# Shaping an antibody against a colicin-like immunity protein

A leucine on the last helix of this target, the self-protective colicin-like immunity protein of Saccharopolyspora, lay among several side chains of the starting antibody Fv. Beyond it ran a short tail bearing a glutamate, and neighbouring helices supplied more acidic and hydrophobic surface.

Target sequence: MNNVIDSLPPELQGVFIAVLREYDSGLLKSLRTSSEPSQDEREAVEEILSDAFSEHRDADGEPTDRGRLIDDALGKFLLRWPVEG

Starting Fv: VH: EVQLVESGGGLVQPGGSLRLSCVASGLSIKGAFMSWVRQAPGKGLEWVSAIKGLWGKTYYSDSVKGRFTISRDSSMNTLYLQMDSLRVEDTAVYFCARHTAGPGSNSKNDNIFLDYWGQGTLVTVSS VL: QSVVTQPPSVSAAPGQKVTISCSGGSFDLEDATVSWYQQLPGTAPKLLIYDNNKRASGIPDRFSGSKSGTSATLDITGLQTGDEADYYCGTYDNSQHRFVFGGGTKLTVL

This is the structural model for those sequences.
């Protein structure tokens, strides 16, 4: 059975895992053991990756390379599992 | 109960400007992939513009590029379309819609479609 | 100009079947997935079919989609007067980052 992390493109899984491990390892564990994230989990992922993204912008407000990966990872996640509610 | 509600349509002269709003409820537009789609009276659907991701990358059809600007305000959960240098051919009902991806039956890539639509707001460009 | 073509209209009697085609002119549908939208008179479009052949939630099974090579079809069986609407196919062009609709088909139930 594929968990939520496995549904992401392989090239984005690393940054997704790294951000969640830093911000909320309990959420990461939950997503590794389920095939579909709850609405609360989707909301938490959105908030966490948004906060992480904001820390990876340069002085001009443009995303760094890591910022772009975080944005891409969140985008793929939300495209498959949008926040509703 | 996802709901998208467009507003800001009206009558405007050629060369004028108008800003459309799309207020979302039951879904978050932060980081979402959202589009504007229009339909001129008696005509088919035409994709107009999209915004994608937290960074807010924007895309435009050739017919509106340079004249329209898509944007959003995540704190208001609202999508915008700023329409400048309006022409008679921009007369249409304008819908906002959300892109989503299914699990896919044939491909591991994004199988993108438009799952929620607003009811539309009418823009009439006439002298 | 639409790069995806549909017949401008189709008609059939109640209880009958119609098939609405969607084919790429200059756009190659072979590598794309197709979605279908119903627009009842005076209303917004709504999703009927996604991923070529999957029904959206709440859509009855008398609506079905299929895709073969460069062509996609929407079949509607057991036609009802309430099915009278415009029908659009749509697809996402990943290379140009734009969504593309067919020209639309008006279904008349006679």
């Amino acid at each position: 059975m594929n968990n939520v992390i496995d549904s992401l493109p392989p090239e984005l899984q690393g940054v997704f895992i790294a951000v969640l491990r830093e911000y909320d390892s309990g959420l990461l564990k939950s997503l590794r053991t389920s095939s579909e994230p709850s609405q609360d989990e989707r909301e938490a992922v959105e908030e966490i990756l948004s906060d992480a993204f904001s820390e990876h912008r340069d002085a001009d407000g443009e995303p760094t390379d890591r910022g772009r990966l975080i944005d891409d990872a969140l985008g793929k996640f939300l495209l498959r599992w949008p926040v509703e509610g | 109960e996802v709901q998208l509600v467009e507003s800001g349509g009206g009558l405007v002269q050629p060369g004028g400007s108008l800003r459309l709003s799309c207020v979302a409820s039951g879904l978050s537009i932060k980081g979402a992939f959202m589009s504007w789609v229009r339909q001129a009276p008696g005509k088919g659907l035409e994709w107009v513009s999209a915004i994608k991701g937290l960074w807010g990358k924007t895309y435009y059809s050739d017919s509106v590029k340079g004249r329209f600007t898509i944007s959003r305000d995540s704190s208001m959960n609202t999508l915008y379309l700023q329409m400048d240098s309006l022409r008679v051919e921009d007369t249409a009902v304008y819908f906002c819609a959300r892109h989503t991806a299914g699990p896919g039956s044939n491909s591991k890539n994004d199988n993108i479609f438009l799952d929620y639509w607003g009811q539309g707001t009418l823009v009439t460009v006439s002298s | 100009q639409s790069v995806v073509t549909q017949p401008p209209s189709v008609s059939a009697a109640p209880g009958q079947k119609v098939t609405i085609s969607c084919s790429g002119g200059s756009f190659d549908l072979e590598d794309a997935t197709v979605s279908w939208y119903q627009q009842l008179p005076g209303t917004a479009p709504k999703l009927l079919i996604y991923d070529n052949n999957k029904r959206a939630s709440g859509i009855p099974d008398r609506f079905s989609g299929s895709k073969s090579g460069t062509s996609a079809t929407l079949d509607i069986t057991g036609l009802q007067t309430g099915d009278e609407a415009d029908y659009y196919c749509g697809t996402y062009d990943n290379s140009q980052h734009r969504f593309v609709f067919g020209g639309g088909t008006k279904l008349t139930v006679l």

All structures and binding outcomes here were computed, and none was measured. The prefixes H: and L: denote the antibody's heavy and light chains, each numbered sequentially rather than by an antibody scheme, and unprefixed residues belong to the target. Each variant was built on the running best and compared with it.

## 1. Edits at H:Leu27, H:Ser28 and H:Asp110

Introduced together, asparagine in place of H:Leu27, leucine in place of H:Ser28 and glutamate in place of H:Asp110 were a large setback for predicted binding. In CDR-H1, H:Leu27 had grazed the target's tail and H:Ser28 had hydrogen-bonded to Glu46. In CDR-H3, H:Asp110 had formed a salt bridge with Lys76. The variant could not be placed reliably on the target, and no single edit could be blamed.

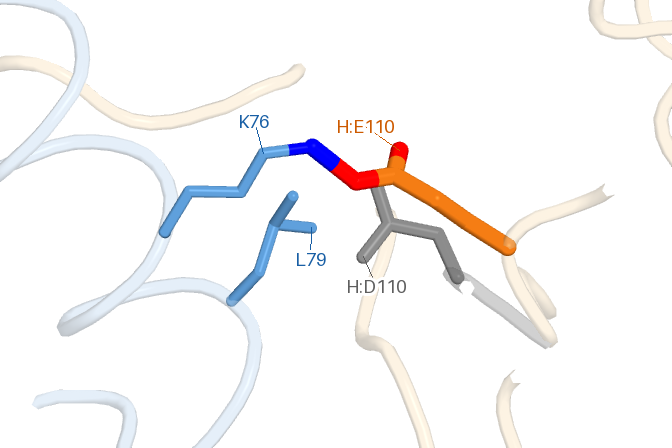
Glutamate (orange, new) in place of H:Asp110 (gray, old), with the target's Lys76 and Leu79 in blue. Dashes in these pictures mark polar contacts in a single prediction; the text follows the consensus of the predictions, so the two can differ.

## 2. An edit at H:Gly31

Alanine in place of H:Gly31 had essentially no effect on predicted binding. The CDR-H1 glycine had only brushed Leu78, and the added methyl group reached Glu46 and Leu74 as well, just as lightly. There was evidently room for it, but little to gain. The starting design remained the running best.

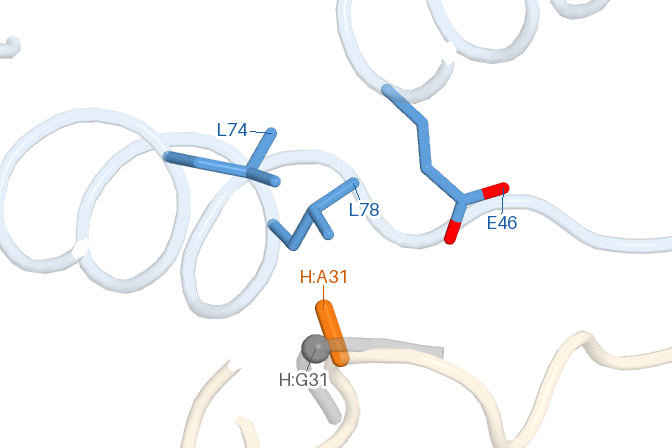
Alanine in place of H:Gly31, beside Glu46, Leu74 and Leu78.

## 3. Edits at H:Leu27, H:Gly102 and H:Pro103

The variant with valine in place of H:Leu27, tryptophan in place of H:Gly102 and aspartate in place of H:Pro103 was predicted to bind far worse. H:Gly102 had skimmed Arg80 while H:Pro103 rested against it, and the new complex was too uncertain to interpret. Glycine and proline both shape a backbone, so CDR-H3 may have lost its conformation, though the three edits could not be separated.

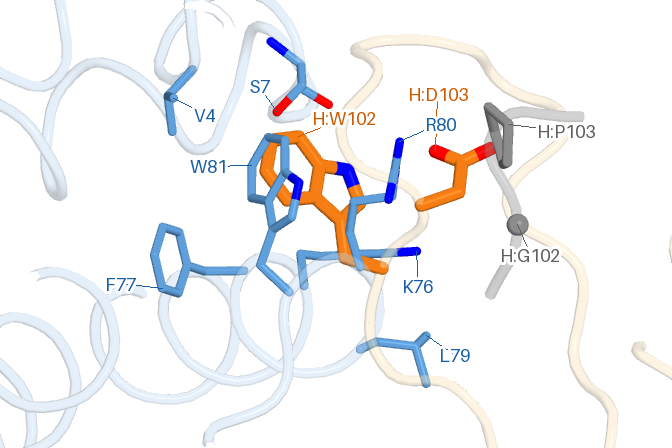
Tryptophan in place of H:Gly102 and aspartate in place of H:Pro103, laid onto the earlier pose near Leu79, Arg80 and Trp81.

## 4. Edits at H:Gly31, H:Trp55 and H:Thr100

With alanine in place of H:Gly31, leucine in place of H:Trp55 and valine in place of H:Thr100, the computed affinity exceeded that of the running best. H:Ala31 now settled against Leu74. In CDR-H2, H:Leu55 kept the tryptophan's contact with Pro63 and its backbone hydrogen bond to Asp71, and also leaned on Phe53 and Asp71. In CDR-H3, H:Val100 traded the threonine's hydrogen bond to the Leu79 backbone for nonpolar contact with Pro82.

Better hydrophobic fit was a plausible cause, but the credit belonged to the set. All three edits were carried forward.

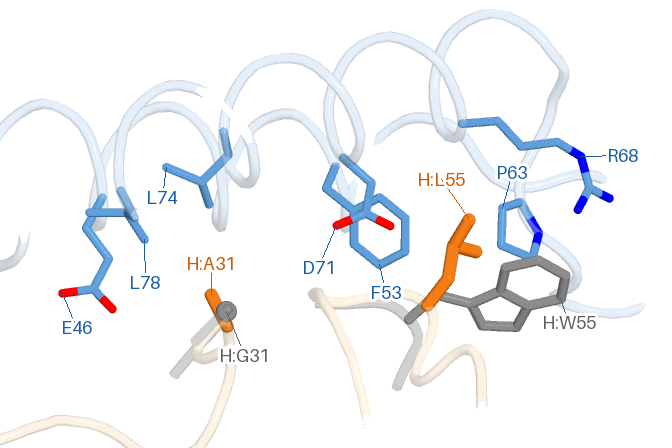
Leucine in place of H:Trp55 and alanine in place of H:Gly31, with Phe53, Pro63, Asp71 and Leu74.

## 5. An edit at H:Ser28

For threonine in place of H:Ser28, the predicted consequence was a large loss of binding. In the running best the serine made only glancing contact with Glu46, yet the variant yielded no dependable model of the complex. So faint a contact did not explain so large a response to one methyl group.

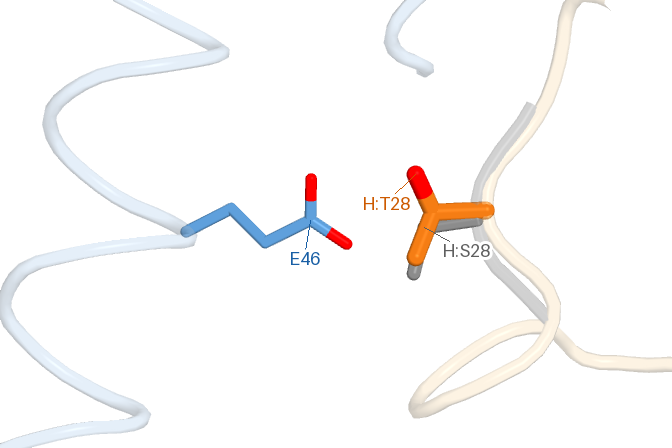
Threonine in place of H:Ser28, laid onto the earlier pose beside Glu46.

## 6. An edit at H:Asp110

The outcome of tryptophan in place of H:Asp110 was a steep fall in predicted binding. The aspartate had lain against Lys76 and paired with its charge, whereas the variant had no trustworthy placement. A bulky, neutral indole cannot form that salt bridge, so lost charge, crowding or both may have been responsible.

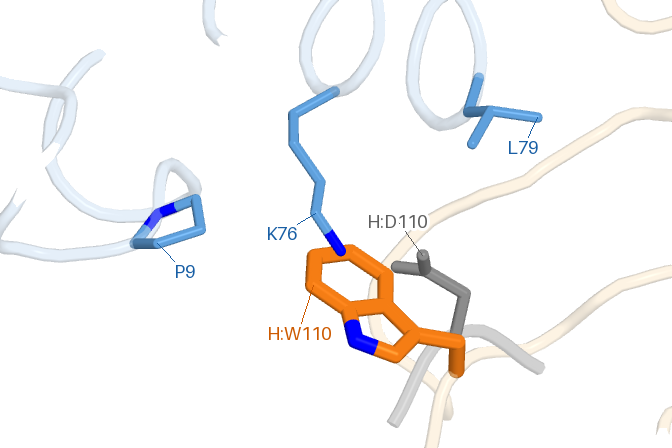
Tryptophan in place of H:Asp110, laid onto the earlier pose near Pro9, Lys76 and Leu79.

## 7. An edit at H:Gly53

Introduced into CDR-H2, lysine in place of H:Gly53 was a major setback for predicted binding. The glycine had sat just within reach of Asp71, and although lysine might seem a natural partner for that acid, no credible complex emerged. The loop may have needed glycine's small size or its backbone freedom.

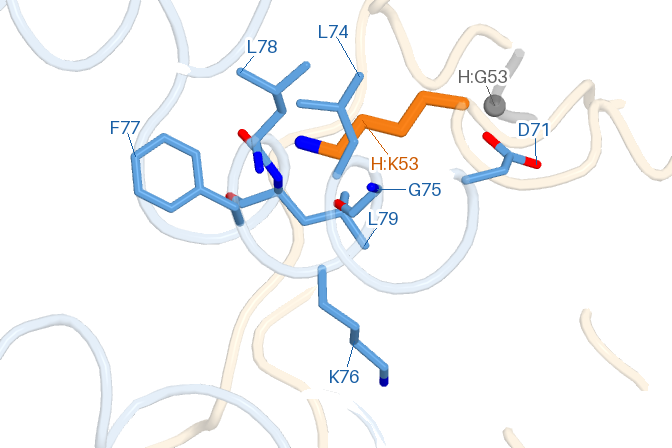
Lysine in place of H:Gly53, laid onto the earlier pose near Asp71, Leu74, Gly75 and Leu78.

## 8. An edit at H:Phe33

Leucine in place of H:Phe33 improved predicted binding. Both side chains reached from CDR-H1 to Leu79, so the gain came without a new partner. The smaller, more flexible leucine perhaps fitted around Leu79 more comfortably than a flat ring did. This variant became the running best.

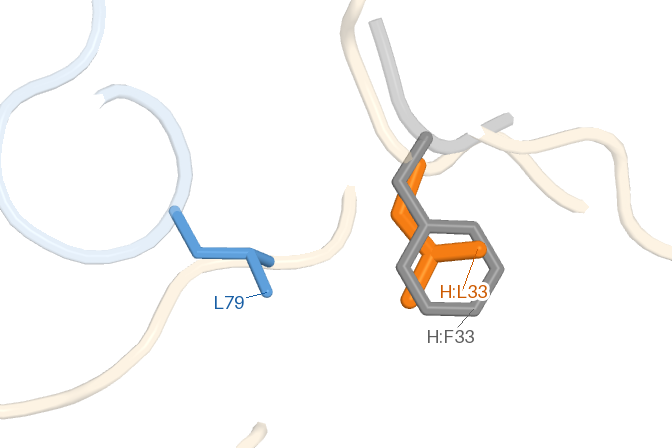
Leucine in place of H:Phe33, against Leu79.

## 9. Another edit at H:Ser28

Tried on the new running best, threonine in place of H:Ser28 was predicted to bind about the same. In this background the serine hydrogen-bonded to Glu46 and touched Val83. Threonine kept only the Val83 contact, while H:Ile112 came against Leu79. The edit was not kept, but the contrast with variant 5 suggested that the earlier collapse reflected that background, or an unsteady prediction, more than a dislike of threonine.

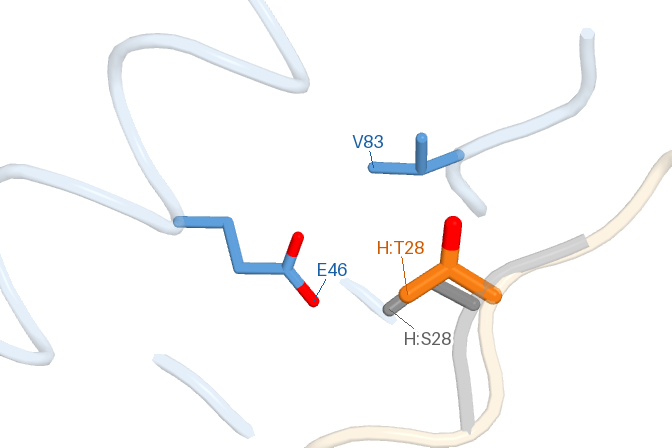
Threonine in place of H:Ser28, with Glu46 and Val83.

## 10. An edit at H:Ala31

The computed affinity conferred by phenylalanine in place of H:Ala31 trailed far behind that of the running best. Where alanine had met Leu74, the ring pressed against Glu46, Ser50, Leu74 and Leu78, and H:Ser28 lost its hydrogen bond to Glu46. That bond had been dispensable in variant 9, so the likelier trouble was a ring wedged into space suited to glycine or alanine. More contact need not mean a better fit.

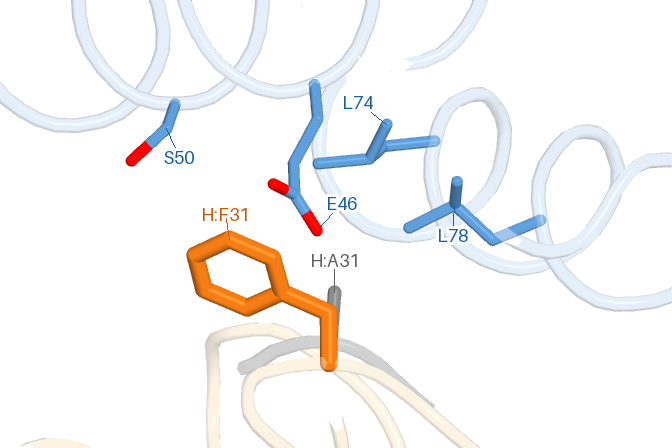
Phenylalanine in place of H:Ala31, among Glu46, Ser50, Leu74 and Leu78.

## 11. Edits at H:Lys30, H:Gly53 and H:Arg98

For arginine in place of H:Lys30, tyrosine in place of H:Gly53 and threonine in place of H:Arg98, the predicted consequence was a severe loss of binding. H:Lys30 had lain along Glu46, H:Gly53 had grazed Asp71, and H:Arg98 had touched Pro82 and formed a salt bridge with Glu84. The variant's position on the target was unresolved. Losing that bridge and again enlarging H:Gly53 were both plausible causes.

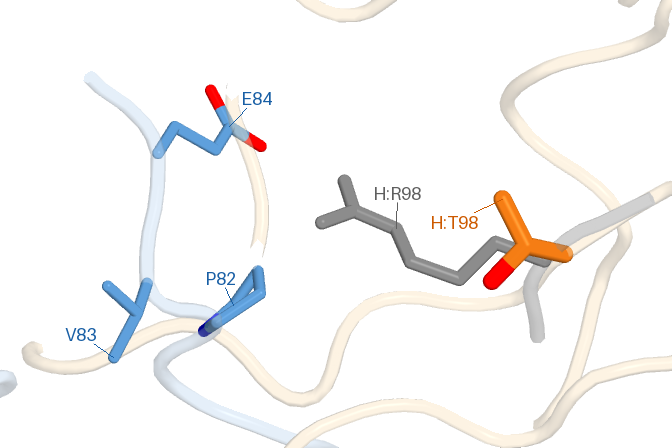
Threonine in place of H:Arg98, laid onto the earlier pose near Pro82, Val83 and Glu84.

## 12. An edit at H:Leu55

The outcome of tryptophan in place of H:Leu55, a return to the starting residue, was no real change in predicted binding. Tryptophan gave up Phe53 but touched Arg68 and hydrogen-bonded to Glu62, while the Pro63 contact and the backbone bond to Asp71 persisted. Either side chain apparently served, which cast doubt on this position as the source of the gain in variant 4. Leucine stayed.

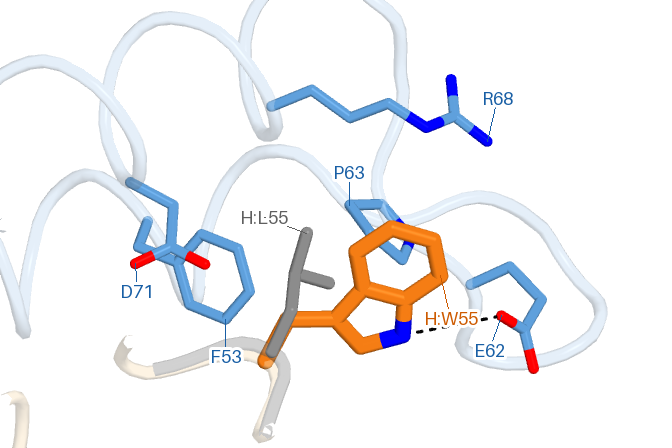
Tryptophan in place of H:Leu55, with Phe53, Glu62, Pro63, Arg68 and Asp71.

## 13. An edit at H:Lys30

Introduced alone, arginine in place of H:Lys30 was a neutral change for predicted binding. It kept the lysine's contact with Glu46 and added salt bridges to Glu46 and Glu47. Charge pairs on a surface often barely repay the cost of shedding water, which may have applied here. The edit was not kept, but it now seemed an unlikely culprit in variant 11.

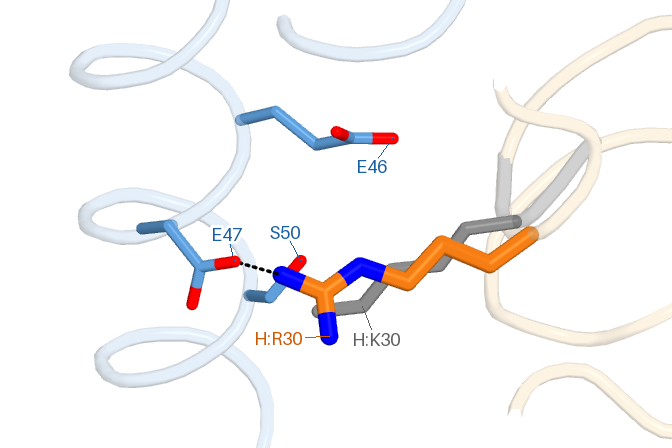
Arginine in place of H:Lys30, near Glu46, Glu47 and Ser50.

## 14. An edit at H:Tyr116

Arginine in place of H:Tyr116 strengthened predicted binding. The tyrosine, at the end of CDR-H3, had scarcely reached Glu84, whereas arginine formed a salt bridge with it, joining H:Arg98. Glu84 also lay close to the like charge of H:Asp115, so an extra positive group may have been especially useful here. The edit entered the running best.

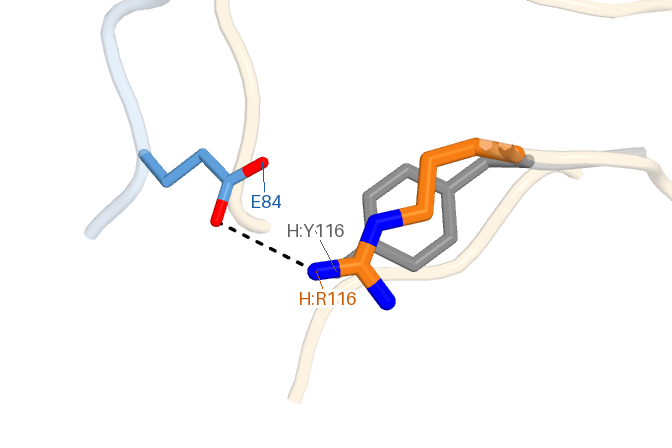
Arginine in place of H:Tyr116, beside Glu84.

## 15. An edit at H:Leu33

The variant with isoleucine in place of H:Leu33 was predicted to bind worse. Both residues contacted Leu79, so the partners alone did not explain the loss. Isoleucine has leucine's size but branches nearer the backbone. Taken with the phenylalanine comparison, this suggested that shape mattered here beyond hydrophobicity. Leucine was retained.

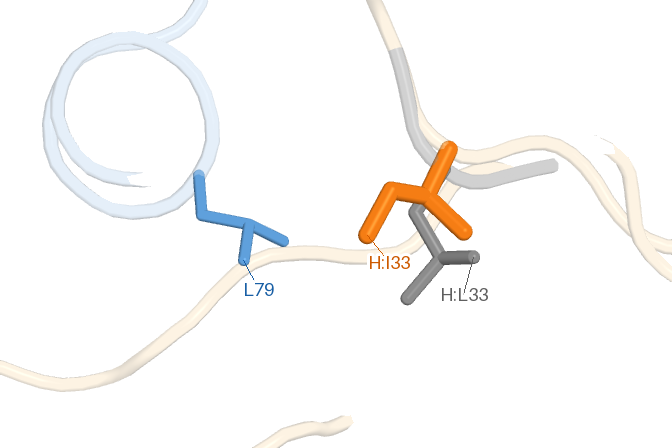
Isoleucine in place of H:Leu33, against Leu79.

## 16. An edit at H:Gly26

The computed affinity conferred by leucine in place of H:Gly26 roughly equalled that of the running best. The backbone hydrogen bond from this CDR-H1 position to the backbone of Gly85 survived, and the new side chain rested on Gly85 too. A terminal glycine offers little surface to bury, which may explain the indifference. The edit was set aside.

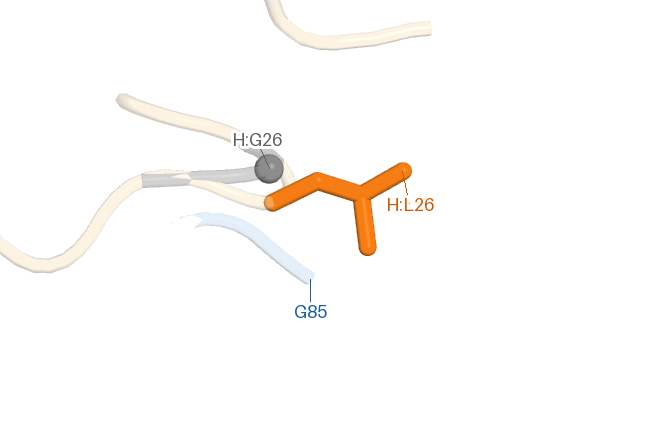
Leucine in place of H:Gly26, next to Gly85.

## 17. A further edit at H:Ser28

For leucine in place of H:Ser28, the predicted consequence was no appreciable difference in binding. Leucine exchanged the hydrogen bond to Glu46 for simple contact and kept both the side-chain contact and the backbone hydrogen bond with Val83. H:Lys30 meanwhile gained a salt bridge to Glu46, perhaps compensating. The serine's hydroxyl again looked optional, and the running best was unchanged.

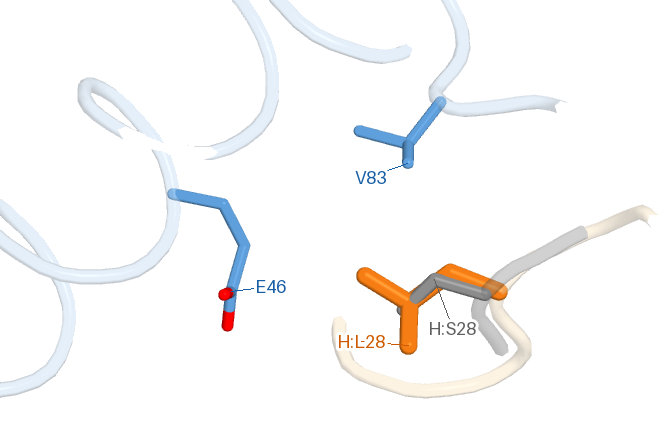
Leucine in place of H:Ser28, with Glu46 and Val83.

## The best design

Variant 14 was the best overall, with a confidently modelled interface and far better predicted binding than the start. It carried H:Ala31, H:Leu33, H:Leu55, H:Val100 and H:Arg116.

Final Fv: VH: EVQLVESGGGLVQPGGSLRLSCVASGLSIKAALMSWVRQAPGKGLEWVSAIKGLLGKTYYSDSVKGRFTISRDSSMNTLYLQMDSLRVEDTAVYFCARHVAGPGSNSKNDNIFLDRWGQGTLVTVSS VL: QSVVTQPPSVSAAPGQKVTISCSGGSFDLEDATVSWYQQLPGTAPKLLIYDNNKRASGIPDRFSGSKSGTSATLDITGLQTGDEADYYCGTYDNSQHRFVFGGGTKLTVL

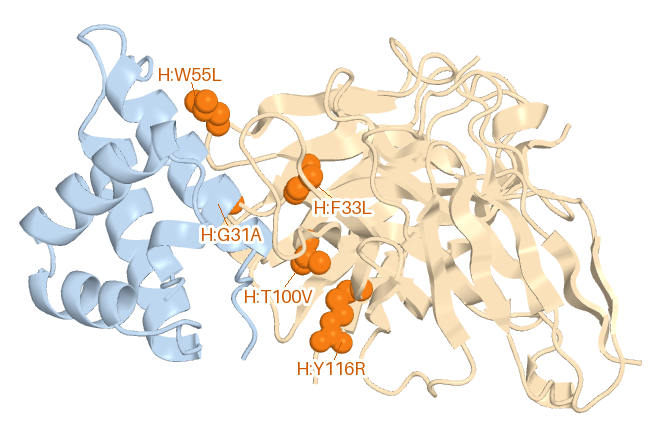
The whole final complex, with the target in pale blue, the binder in pale orange and side chains that differ from the start as orange spheres.

## What this target wants from a binder

The heavy chain carried the modelled interface. Against Leu79, the predictions favored leucine at H:33 over phenylalanine or isoleucine, with H:Ala101 bonding to the Leu79 backbone. Other nonpolar contacts came from a small residue at H:31 by Leu74, H:Leu54 by Phe53 and Leu74, leucine or tryptophan at H:55 by Pro63, and H:Val100 by Pro82. The contributions of H:Leu54 and H:Val100 were never isolated.

The predictions also favored complementary charge, with arginines at H:98 and H:116 for Glu84 and aspartate at H:110 for Lys76. Added salt bridges from H:30 brought no computed gain. In the later designs, H:26 and H:28 tolerated other side chains, and leucine at either kept the backbone bond to the target's tail.

The predictions argued against an aromatic ring at H:31, tryptophan at H:110 and a large residue at H:53. They also favored leaving H:Leu27, H:Arg98, H:Gly102 and H:Pro103 alone, though less firmly, since those were changed only alongside other edits.